The target was a Rieske domain-containing protein from Cytophagales, and the binder was an antibody Fv made of one heavy-chain and one light-chain variable domain.

Target sequence: MDRKQFIKACGISCLGLSTATFSLSGCASVYSVQGSVSDKTISFPKESFFETKKSGEKIARQVVVVNVDNLKFPVAVYDDGNDKYTAVWLKCSHQGNEVSVHGDSLSCSAHGSAYDRSGKVTKGPAKEDLRKFNVRSDETTIFIQLA

Starting design, heavy chain then light chain: VH: EVQLQQSGPELVQPGASVKISCKTSGYINTLGYMHWVKQSHGKSLEWIGGIKILIGTTSYKQSFKDKATLTVDKSSSTAYMELNSLTSEDSAVYYCATAKLAYWGQGTLVTVSA VL: DILLTQSPAILSVSPGERVSFSCRASQSVEQYLHWFQQRINGSPRLLIEYFTFLASGIPSRFSGSGSGTDFTLTINSVESEDIADYYCQQLYSKDRTFGSGTKLEIK

Predicted complex (target, then binder):
Amino acid sequence: MDRKQFIKACGISCLGLSTATFSLSGCASVYSVQGSVSDKTISFPKESFFETKKSGEKIARQVVVVNVDNLKFPVAVYDDGNDKYTAVWLKCSHQGNEVSVHGDSLSCSAHGSAYDRSGKVTKGPAKEDLRKFNVRSDETTIFIQLA
Amino acid sequence: EVQLQQSGPELVQPGASVKISCKTSGYINTLGYMHWVKQSHGKSLEWIGGIKILIGTTSYKQSFKDKATLTVDKSSSTAYMELNSLTSEDSAVYYCATAKLAYWGQGTLVTVSA
Amino acid sequence: DILLTQSPAILSVSPGERVSFSCRASQSVEQYLHWFQQRINGSPRLLIEYFTFLASGIPSRFSGSGSGTDFTLTINSVESEDIADYYCQQLYSKDRTFGSGTKLEIK
Repeated sequence: MDRKQFIKACGISCLGLSTATFSLSGCASVYSVQGSVSDKTISFPKESFFETKKSGEKIARQVVVVNVDNLKFPVAVYDDGNDKYTAVWLKCSHQGNEVSVHGDSLSCSAHGSAYDRSGKVTKGPAKEDLRKFNVRSDETTIFIQLA
Repeated sequence: EVQLQQSGPELVQPGASVKISCKTSGYINTLGYMHWVKQSHGKSLEWIGGIKILIGTTSYKQSFKDKATLTVDKSSSTAYMELNSLTSEDSAVYYCATAKLAYWGQGTLVTVSA
Repeated sequence: DILLTQSPAILSVSPGERVSFSCRASQSVEQYLHWFQQRINGSPRLLIEYFTFLASGIPSRFSGSGSGTDFTLTINSVESEDIADYYCQQLYSKDRTFGSGTKLEIK
């Protein structure tokens, strides 16, 4: 892991030398996956919402960031429970900068706009909600509909 | 192909508890949820709650939070719902369902009689 | 709770006719609306997920449309096997409310 990739994964608040902190509870990195695109649909594994600990214990993630080669900004996908998901495009509605994921909140560092996990504006200067995509799943795969 | 087999009908007295089983046969998807649904005679469906099969995390409709308890035994591929403190208003058919409500059990009739 | 009002309570049509079922939400549920069929003495069957997507194995004569608060299930040519009760369900709130249902009868 190079220094630039480490800083992005850990977020802007985690500038120390403690590598254990940024990888675990102290500097929570957002899990990301590469999405596959076919017919204006992004797909990624449902298993992305689970982390297997060294003990073999599985724990659930609340959010996964999906990177797509032909999409300028990634998509945050939240697990809302009971087979429901919310997909939010991480393009700021104010001036189109990338939005960062911080647990259940989303923020744009350019001018301080903020959004909740459903993409709804919670703090200006943005006045419009983030774009959302329809999300479906089957037994193994999450599907994000771009059109 | 998933098949869900529920336990048979229950006739119980007011104040008692009942535990309904839902056994999965065929391919099981542990990445999803088992849902439970109530249907009183001649009425609509009512979602009770769900349990995330892999990790046992539960979520309930608020009105059922103190009425129903959901569990899963992964070793036997069986989900359970326990209903406590039964009244005549709990008389209904209860369904288990999985795969985003695409596969349903046959239903279990619970009758609470004085 | 989000209330789902289905109307009418009973639809009576001839075979081959087009029929539409209405589901109206008390507030926007966005895309989070499913449709179910329940034949007499049967378990519920998922027809439409996310207001417009046909579930696996469902005949193409079924379709869903709508937005926000007003949703429609359509059967473009009713067959005798379609005699059933039809329910909508919202997934927007944690209560995951079902509608009151519409019974389809064949004349």

Nothing here was measured in a laboratory: the structures were computed, and each effect was called from how well a structure prediction model rated the interface. Residues are numbered sequentially along each chain.

The first variant carried the light-chain substitution F53W. Predicted binding was unchanged, and the starting design remained the working design. F53 lies in CDR-L2, where it packed against the target's R136 and Q145. The tryptophan rested on the same two residues. One large aromatic side chain had replaced another, which probably explains why so little changed.

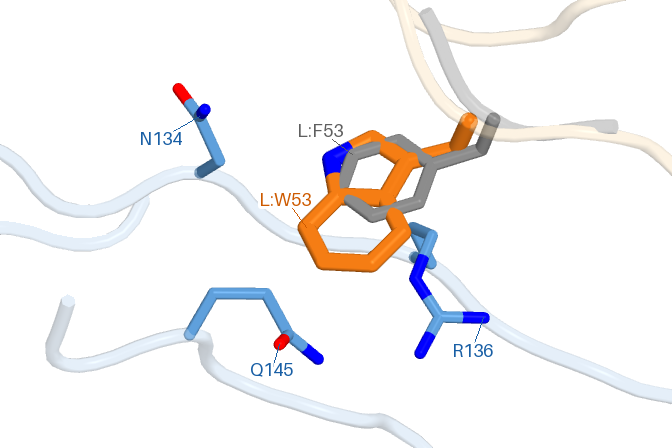
Light-chain F53W, with the old side chain in gray, the new one in orange and the target's N134, R136 and Q145 in blue. In every panel, a dashed line is a polar contact in that particular model; only those that persist from model to model count as bonds in the text.

The next variant combined heavy-chain L31M with light-chain F53L. It was predicted to bind about as tightly as the working design, which was kept. In CDR-H1, L31 had packed on the target's K46, E47 and F50; methionine kept E47 and F50 but lost K46. In CDR-L2, leucine still covered R136 but no longer reached Q145. Both replacements were hydrophobic, like the residues they replaced, and this may be why the loss of two contacts carried no visible cost.

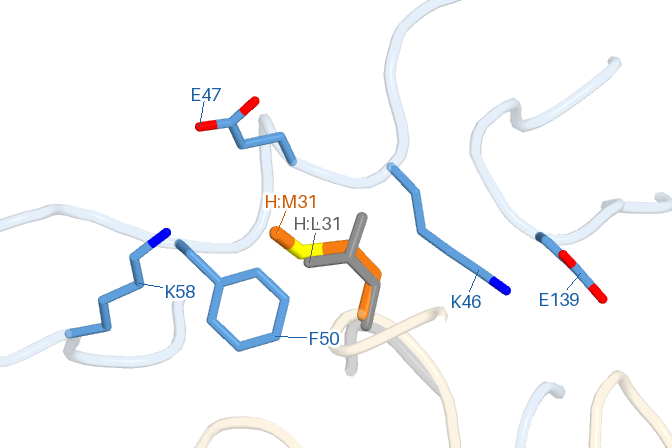
Heavy-chain L31M, shown with the target's K46, E47, F50, K58 and E139.

Heavy-chain L31F was then tested alone. Predicted binding was again unchanged, and the working design stayed as it was. The phenylalanine packed on K46, E47 and F50 of the target, exactly the residues that leucine had touched. The likely reading is that this patch, formed by a helix and a neighboring strand, accepts a larger hydrophobic side chain but gains nothing measurable in the model from its extra size.

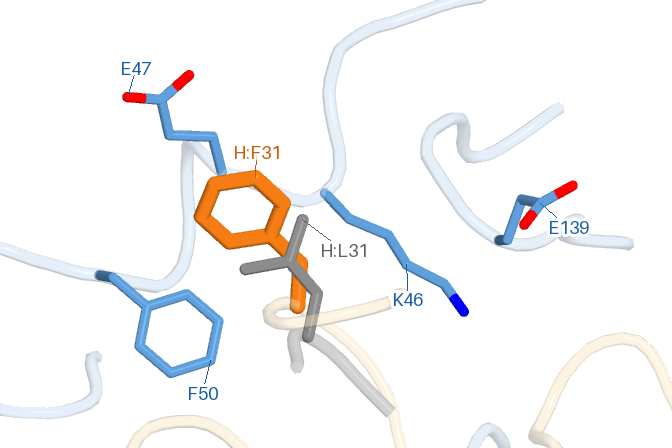
Heavy-chain L31F, shown with the target's K46, E47, F50 and E139.

Light-chain F51A came next. Predicted binding was improved, and the substitution was carried forward into a new working design. F51 sits in CDR-L2 but had no steady contact with the target, and neither did the alanine that replaced it. The contacts therefore do not explain the gain. All that can be said is that a large aromatic side chain was not needed at this position.

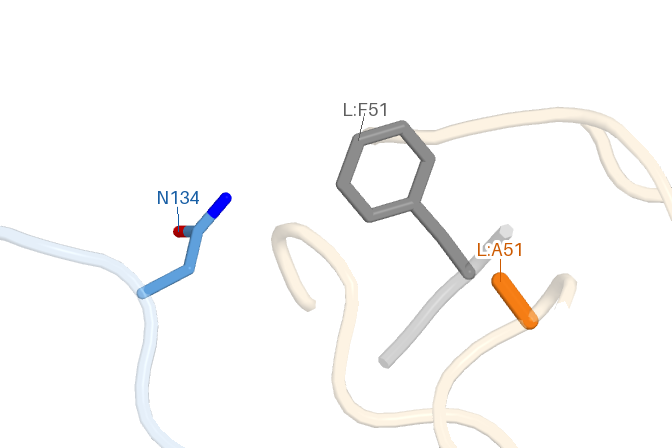
Light-chain F51A, shown with the target's N134.

With A51 in place, the variant light-chain L91Y was built. It was predicted to bind more weakly, and the working design was retained. L91, in CDR-L3, had made only marginal contact with the target's K84, whereas tyrosine packed firmly on it. Other contacts shifted too: light-chain Y50 gained a hydrogen bond to N134 and packed on it, and the backbone of light-chain K94 hydrogen-bonded to N82. Against this, light-chain R96 no longer packed on N82, and heavy-chain K100 lost D138. The bulk of tyrosine may have disturbed its surroundings more than its own new contact was worth.

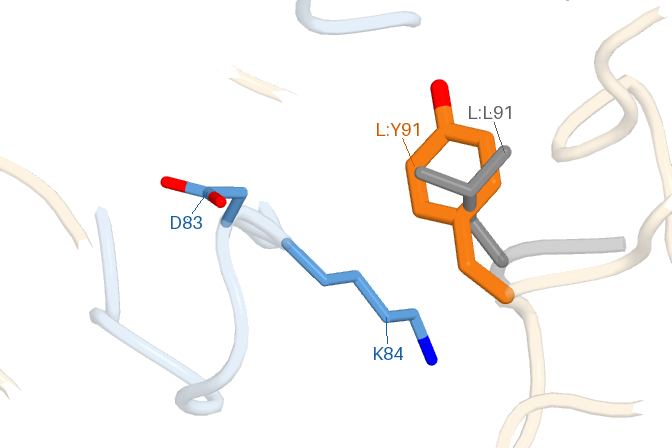
Light-chain L91Y, shown with the target's D83 and K84.

The same position was then changed by light-chain L91M. This time predicted binding was improved, and M91 joined A51 in the working design. Methionine packed on both D83 and K84 of the target, where leucine had scarcely met K84. The backbone of light-chain K94 again gained a hydrogen bond to N82, and heavy-chain K100 again lost its packing on D138, but R96 kept its place on N82. A plausible reason is that methionine is long enough to cover the two target residues without the bulk of an aromatic ring.

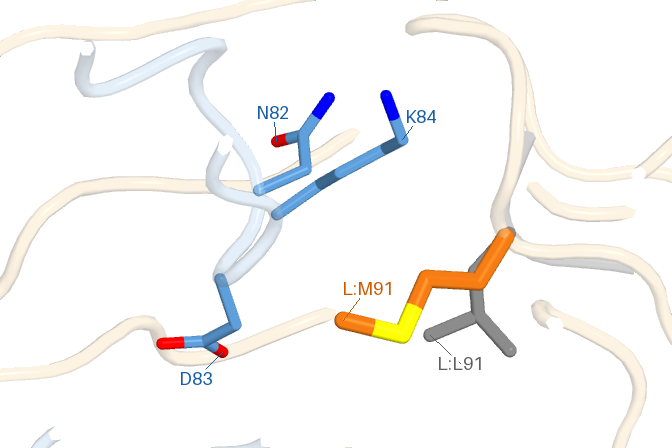
Light-chain L91M, shown with the target's N82, D83 and K84.

Two heavy-chain substitutions, K52R and K100R, were made together. The variant was predicted to bind more tightly, and both arginines entered the working design. In CDR-H2, R52 did what K52 had done, packing on the target's F50 and forming a salt bridge with D79. In CDR-H3, K100 had packed on D83 and hydrogen-bonded to the backbone of S137. R100 kept both interactions, packed on S137 and D138 as well, and added a salt bridge with E139. Light-chain Y32 lost its hydrogen bond to the backbone of Y85. The visible gains were at position 100, where a positive charge suits the acidic surroundings, but the two substitutions were never tested apart.

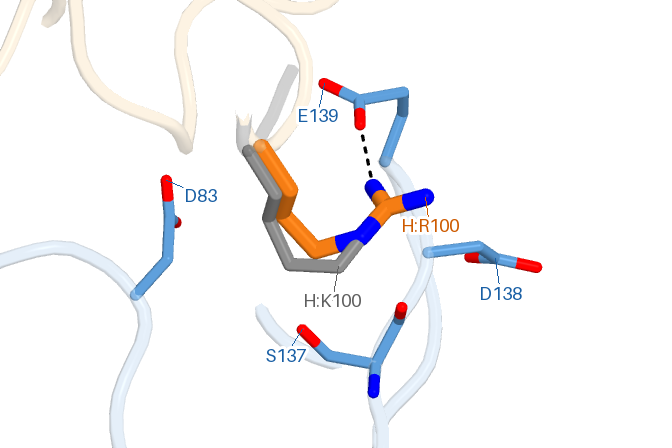
Heavy-chain K100R, shown with the target's D83, S137, D138 and E139.

Heavy-chain Y33W was tested next. Predicted binding was unchanged, so the working design was not replaced. Y33, in CDR-H1, packed on the target's G81, N82 and D83, and its side chain hydrogen-bonded to the backbone of N82. Tryptophan kept all of the packing but lost the hydrogen bond. Its larger aromatic surface may have made up for that loss.

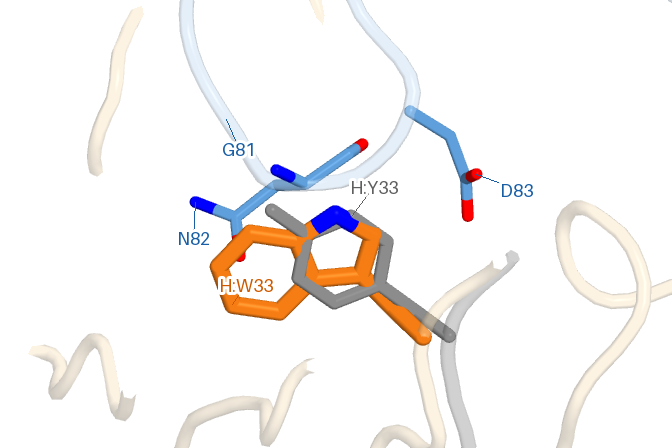
Heavy-chain Y33W, shown with the target's G81, N82 and D83.

Heavy-chain L31I returned to the first CDR-H1 position. The variant was predicted to bind more weakly, and L31 was kept. Isoleucine packed on the same K46, E47 and F50 of the target as leucine, so its own contacts do not account for the drop. The one recorded loss was elsewhere, where heavy-chain A99 in CDR-H3 no longer packed on E139. Isoleucine is as hydrophobic as leucine but differently branched, and that difference in shape may have mattered.

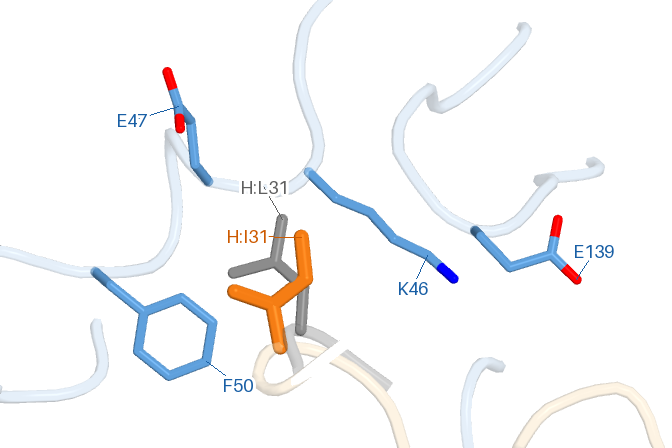
Heavy-chain L31I, shown with the target's K46, E47, F50 and E139.

Heavy-chain L31R placed a positive charge at the same site. Predicted binding was reduced, and the working design stood. The arginine formed a salt bridge with the target's E47 and still packed on F50, but it lost K46 and lay close to K58, which carries the same charge. Heavy-chain N29 also stopped packing on E139. Repulsion from the nearby lysine probably offset what the new salt bridge offered.

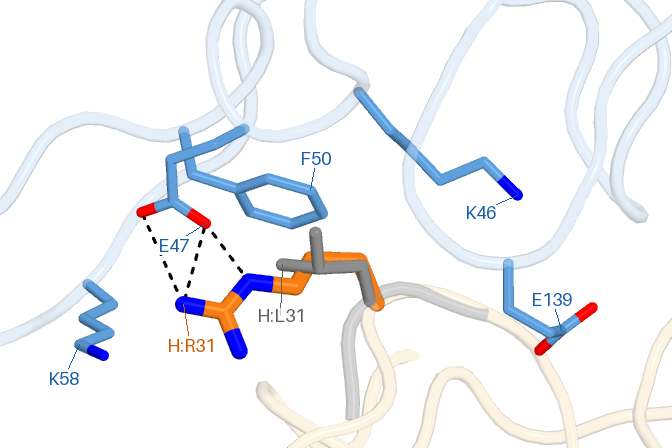
Heavy-chain L31R, shown with the target's K46, E47, F50, K58 and E139.

The following variant paired heavy-chain Y33D with heavy-chain L54M. It was predicted to bind more weakly and was not adopted. Aspartate hydrogen-bonded to the backbones of the target's N82 and D83 but gave up the packing of the tyrosine ring, and it set a negative charge near that of D83. In CDR-H2, M54 packed on F50 and K58 just as L54 had. The contacts thus point toward Y33D, through lost aromatic packing and like charge, although the pair was not separated.

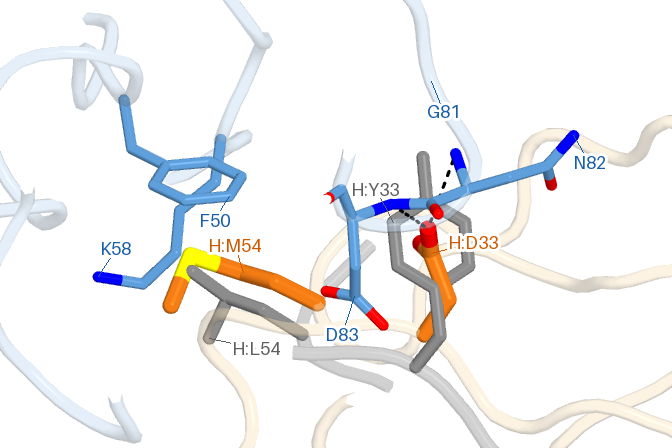
Heavy-chain Y33D and L54M, shown with the target's F50, K58, G81, N82 and D83.

Heavy-chain L31S and light-chain M91V were then combined. Predicted binding was greatly reduced, and the working design was unaltered. Serine still touched the target's K46 and F50 but not E47. Valine lost D83 and kept only a faint contact with K84, while light-chain Y32 regained its hydrogen bond to the backbone of Y85. Both new side chains were smaller than the old ones, and serine is polar as well, so lost hydrophobic contact is the likely cause. How the damage divided between the two sites is unknown.

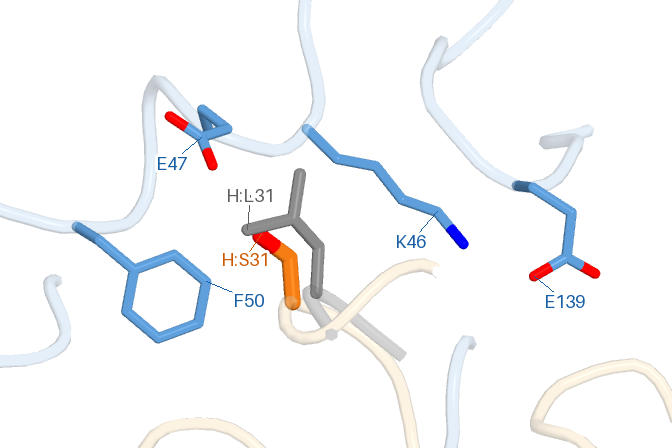
Heavy-chain L31S, shown with the target's K46, E47, F50 and E139.

Light-chain Y50R was tried on its own. The variant was predicted to bind far more weakly, and Y50 was retained. In the working design this CDR-L2 tyrosine packed on the target's R136, and its side chain hydrogen-bonded to the backbone of S137. With arginine, the model did not settle on a trustworthy arrangement of the complex, so no new contacts could be read. Placing a positive charge where the tyrosine had covered R136 is a probable source of the trouble.

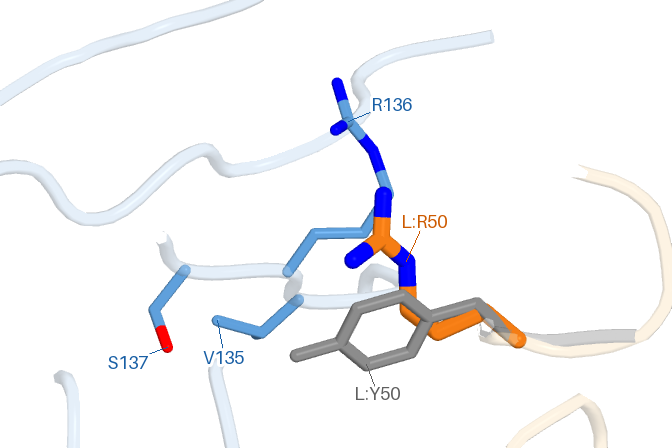
Light-chain Y50R, laid onto the earlier design's pose, with the target's V135, R136 and S137.

The variant with heavy-chain I55G and light-chain Q31N followed. It was predicted to bind more weakly, and the working design was kept. In CDR-H2, I55 had packed on the target's K58 and A60; glycine, with no side chain, made no steady contact. In CDR-L1, N31 packed on N134 as Q31 had. Heavy-chain N29 lost E139 and L31 lost K46, while light-chain Y32 regained its bond to the backbone of Y85. The missing hydrophobic side chain at position 55 is the likelier cause, though this variant alone could not prove it.

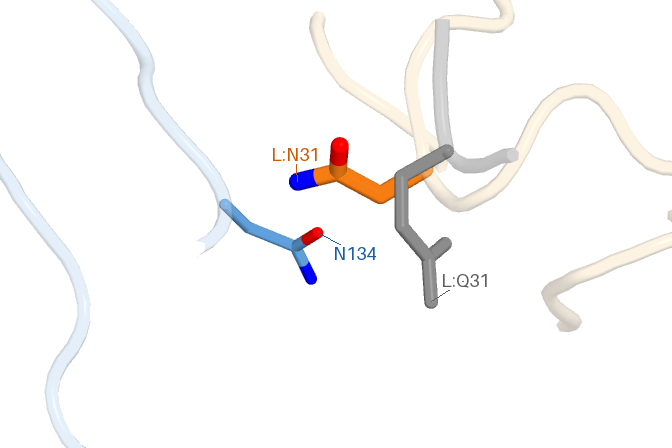
Light-chain Q31N, shown with the target's N134.

Light-chain Q31N appeared again beside heavy-chain N29S. Predicted binding was unchanged, and the working design was left alone. S29, in CDR-H1, packed on the target's E139 as N29 had and added a hydrogen bond to its backbone. N31 again packed on N134, and Y32 again bonded to the backbone of Y85. Small polar side chains seem interchangeable here, and the result makes Q31N a less likely culprit in the variant with I55G.

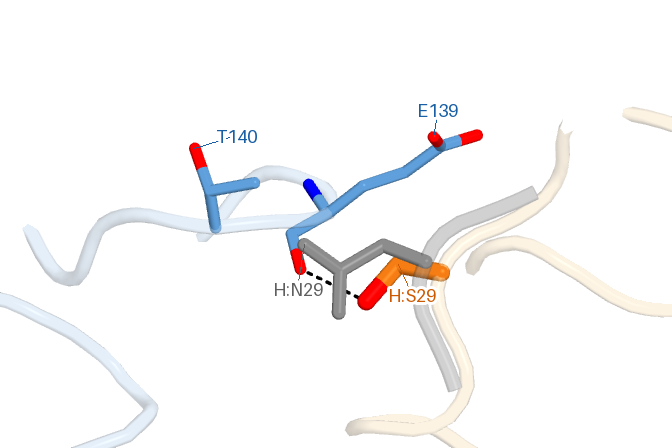
Heavy-chain N29S, shown with the target's E139 and T140.

The best design overall therefore carried heavy-chain K52R and K100R with light-chain F51A and L91M, and it was predicted to bind far more tightly than the starting design.

Final design, heavy chain then light chain: VH: EVQLQQSGPELVQPGASVKISCKTSGYINTLGYMHWVKQSHGKSLEWIGGIRILIGTTSYKQSFKDKATLTVDKSSSTAYMELNSLTSEDSAVYYCATARLAYWGQGTLVTVSA VL: DILLTQSPAILSVSPGERVSFSCRASQSVEQYLHWFQQRINGSPRLLIEYATFLASGIPSRFSGSGSGTDFTLTINSVESEDIADYYCQQMYSKDRTFGSGTKLEIK

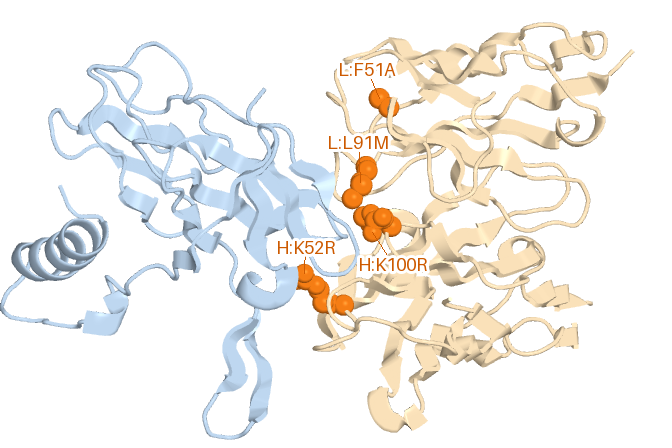
The whole final complex, with the target in pale blue, the binder in pale orange and the side chains that differ from the start as orange spheres.

For this target, the predictions favor a hydrophobic side chain at heavy-chain 31, over K46, E47 and F50. Leucine and phenylalanine served equally well, and methionine did so when paired with light-chain F53L. Isoleucine and arginine were weaker, and serine belonged to a much weaker pair. An aromatic residue suits heavy-chain 33, beside G81, N82 and D83, while aspartate there is best avoided. Heavy-chain 55 appears to need a hydrophobic side chain over K58 and A60.

Arginine is favored at heavy-chain 52 and 100, facing D79 and E139, with the credit shared between them. On the light chain, methionine at 91 was preferred to leucine and tyrosine, and tyrosine at 50 should be kept over R136 and S137. Position 53 tolerated phenylalanine or tryptophan, and leucine in a pair. Alanine at 51 helped for reasons the contacts do not show. In general, the predictions advise against adding positive charge near K58 or R136, negative charge near D83, or small side chains where hydrophobic ones cover the target.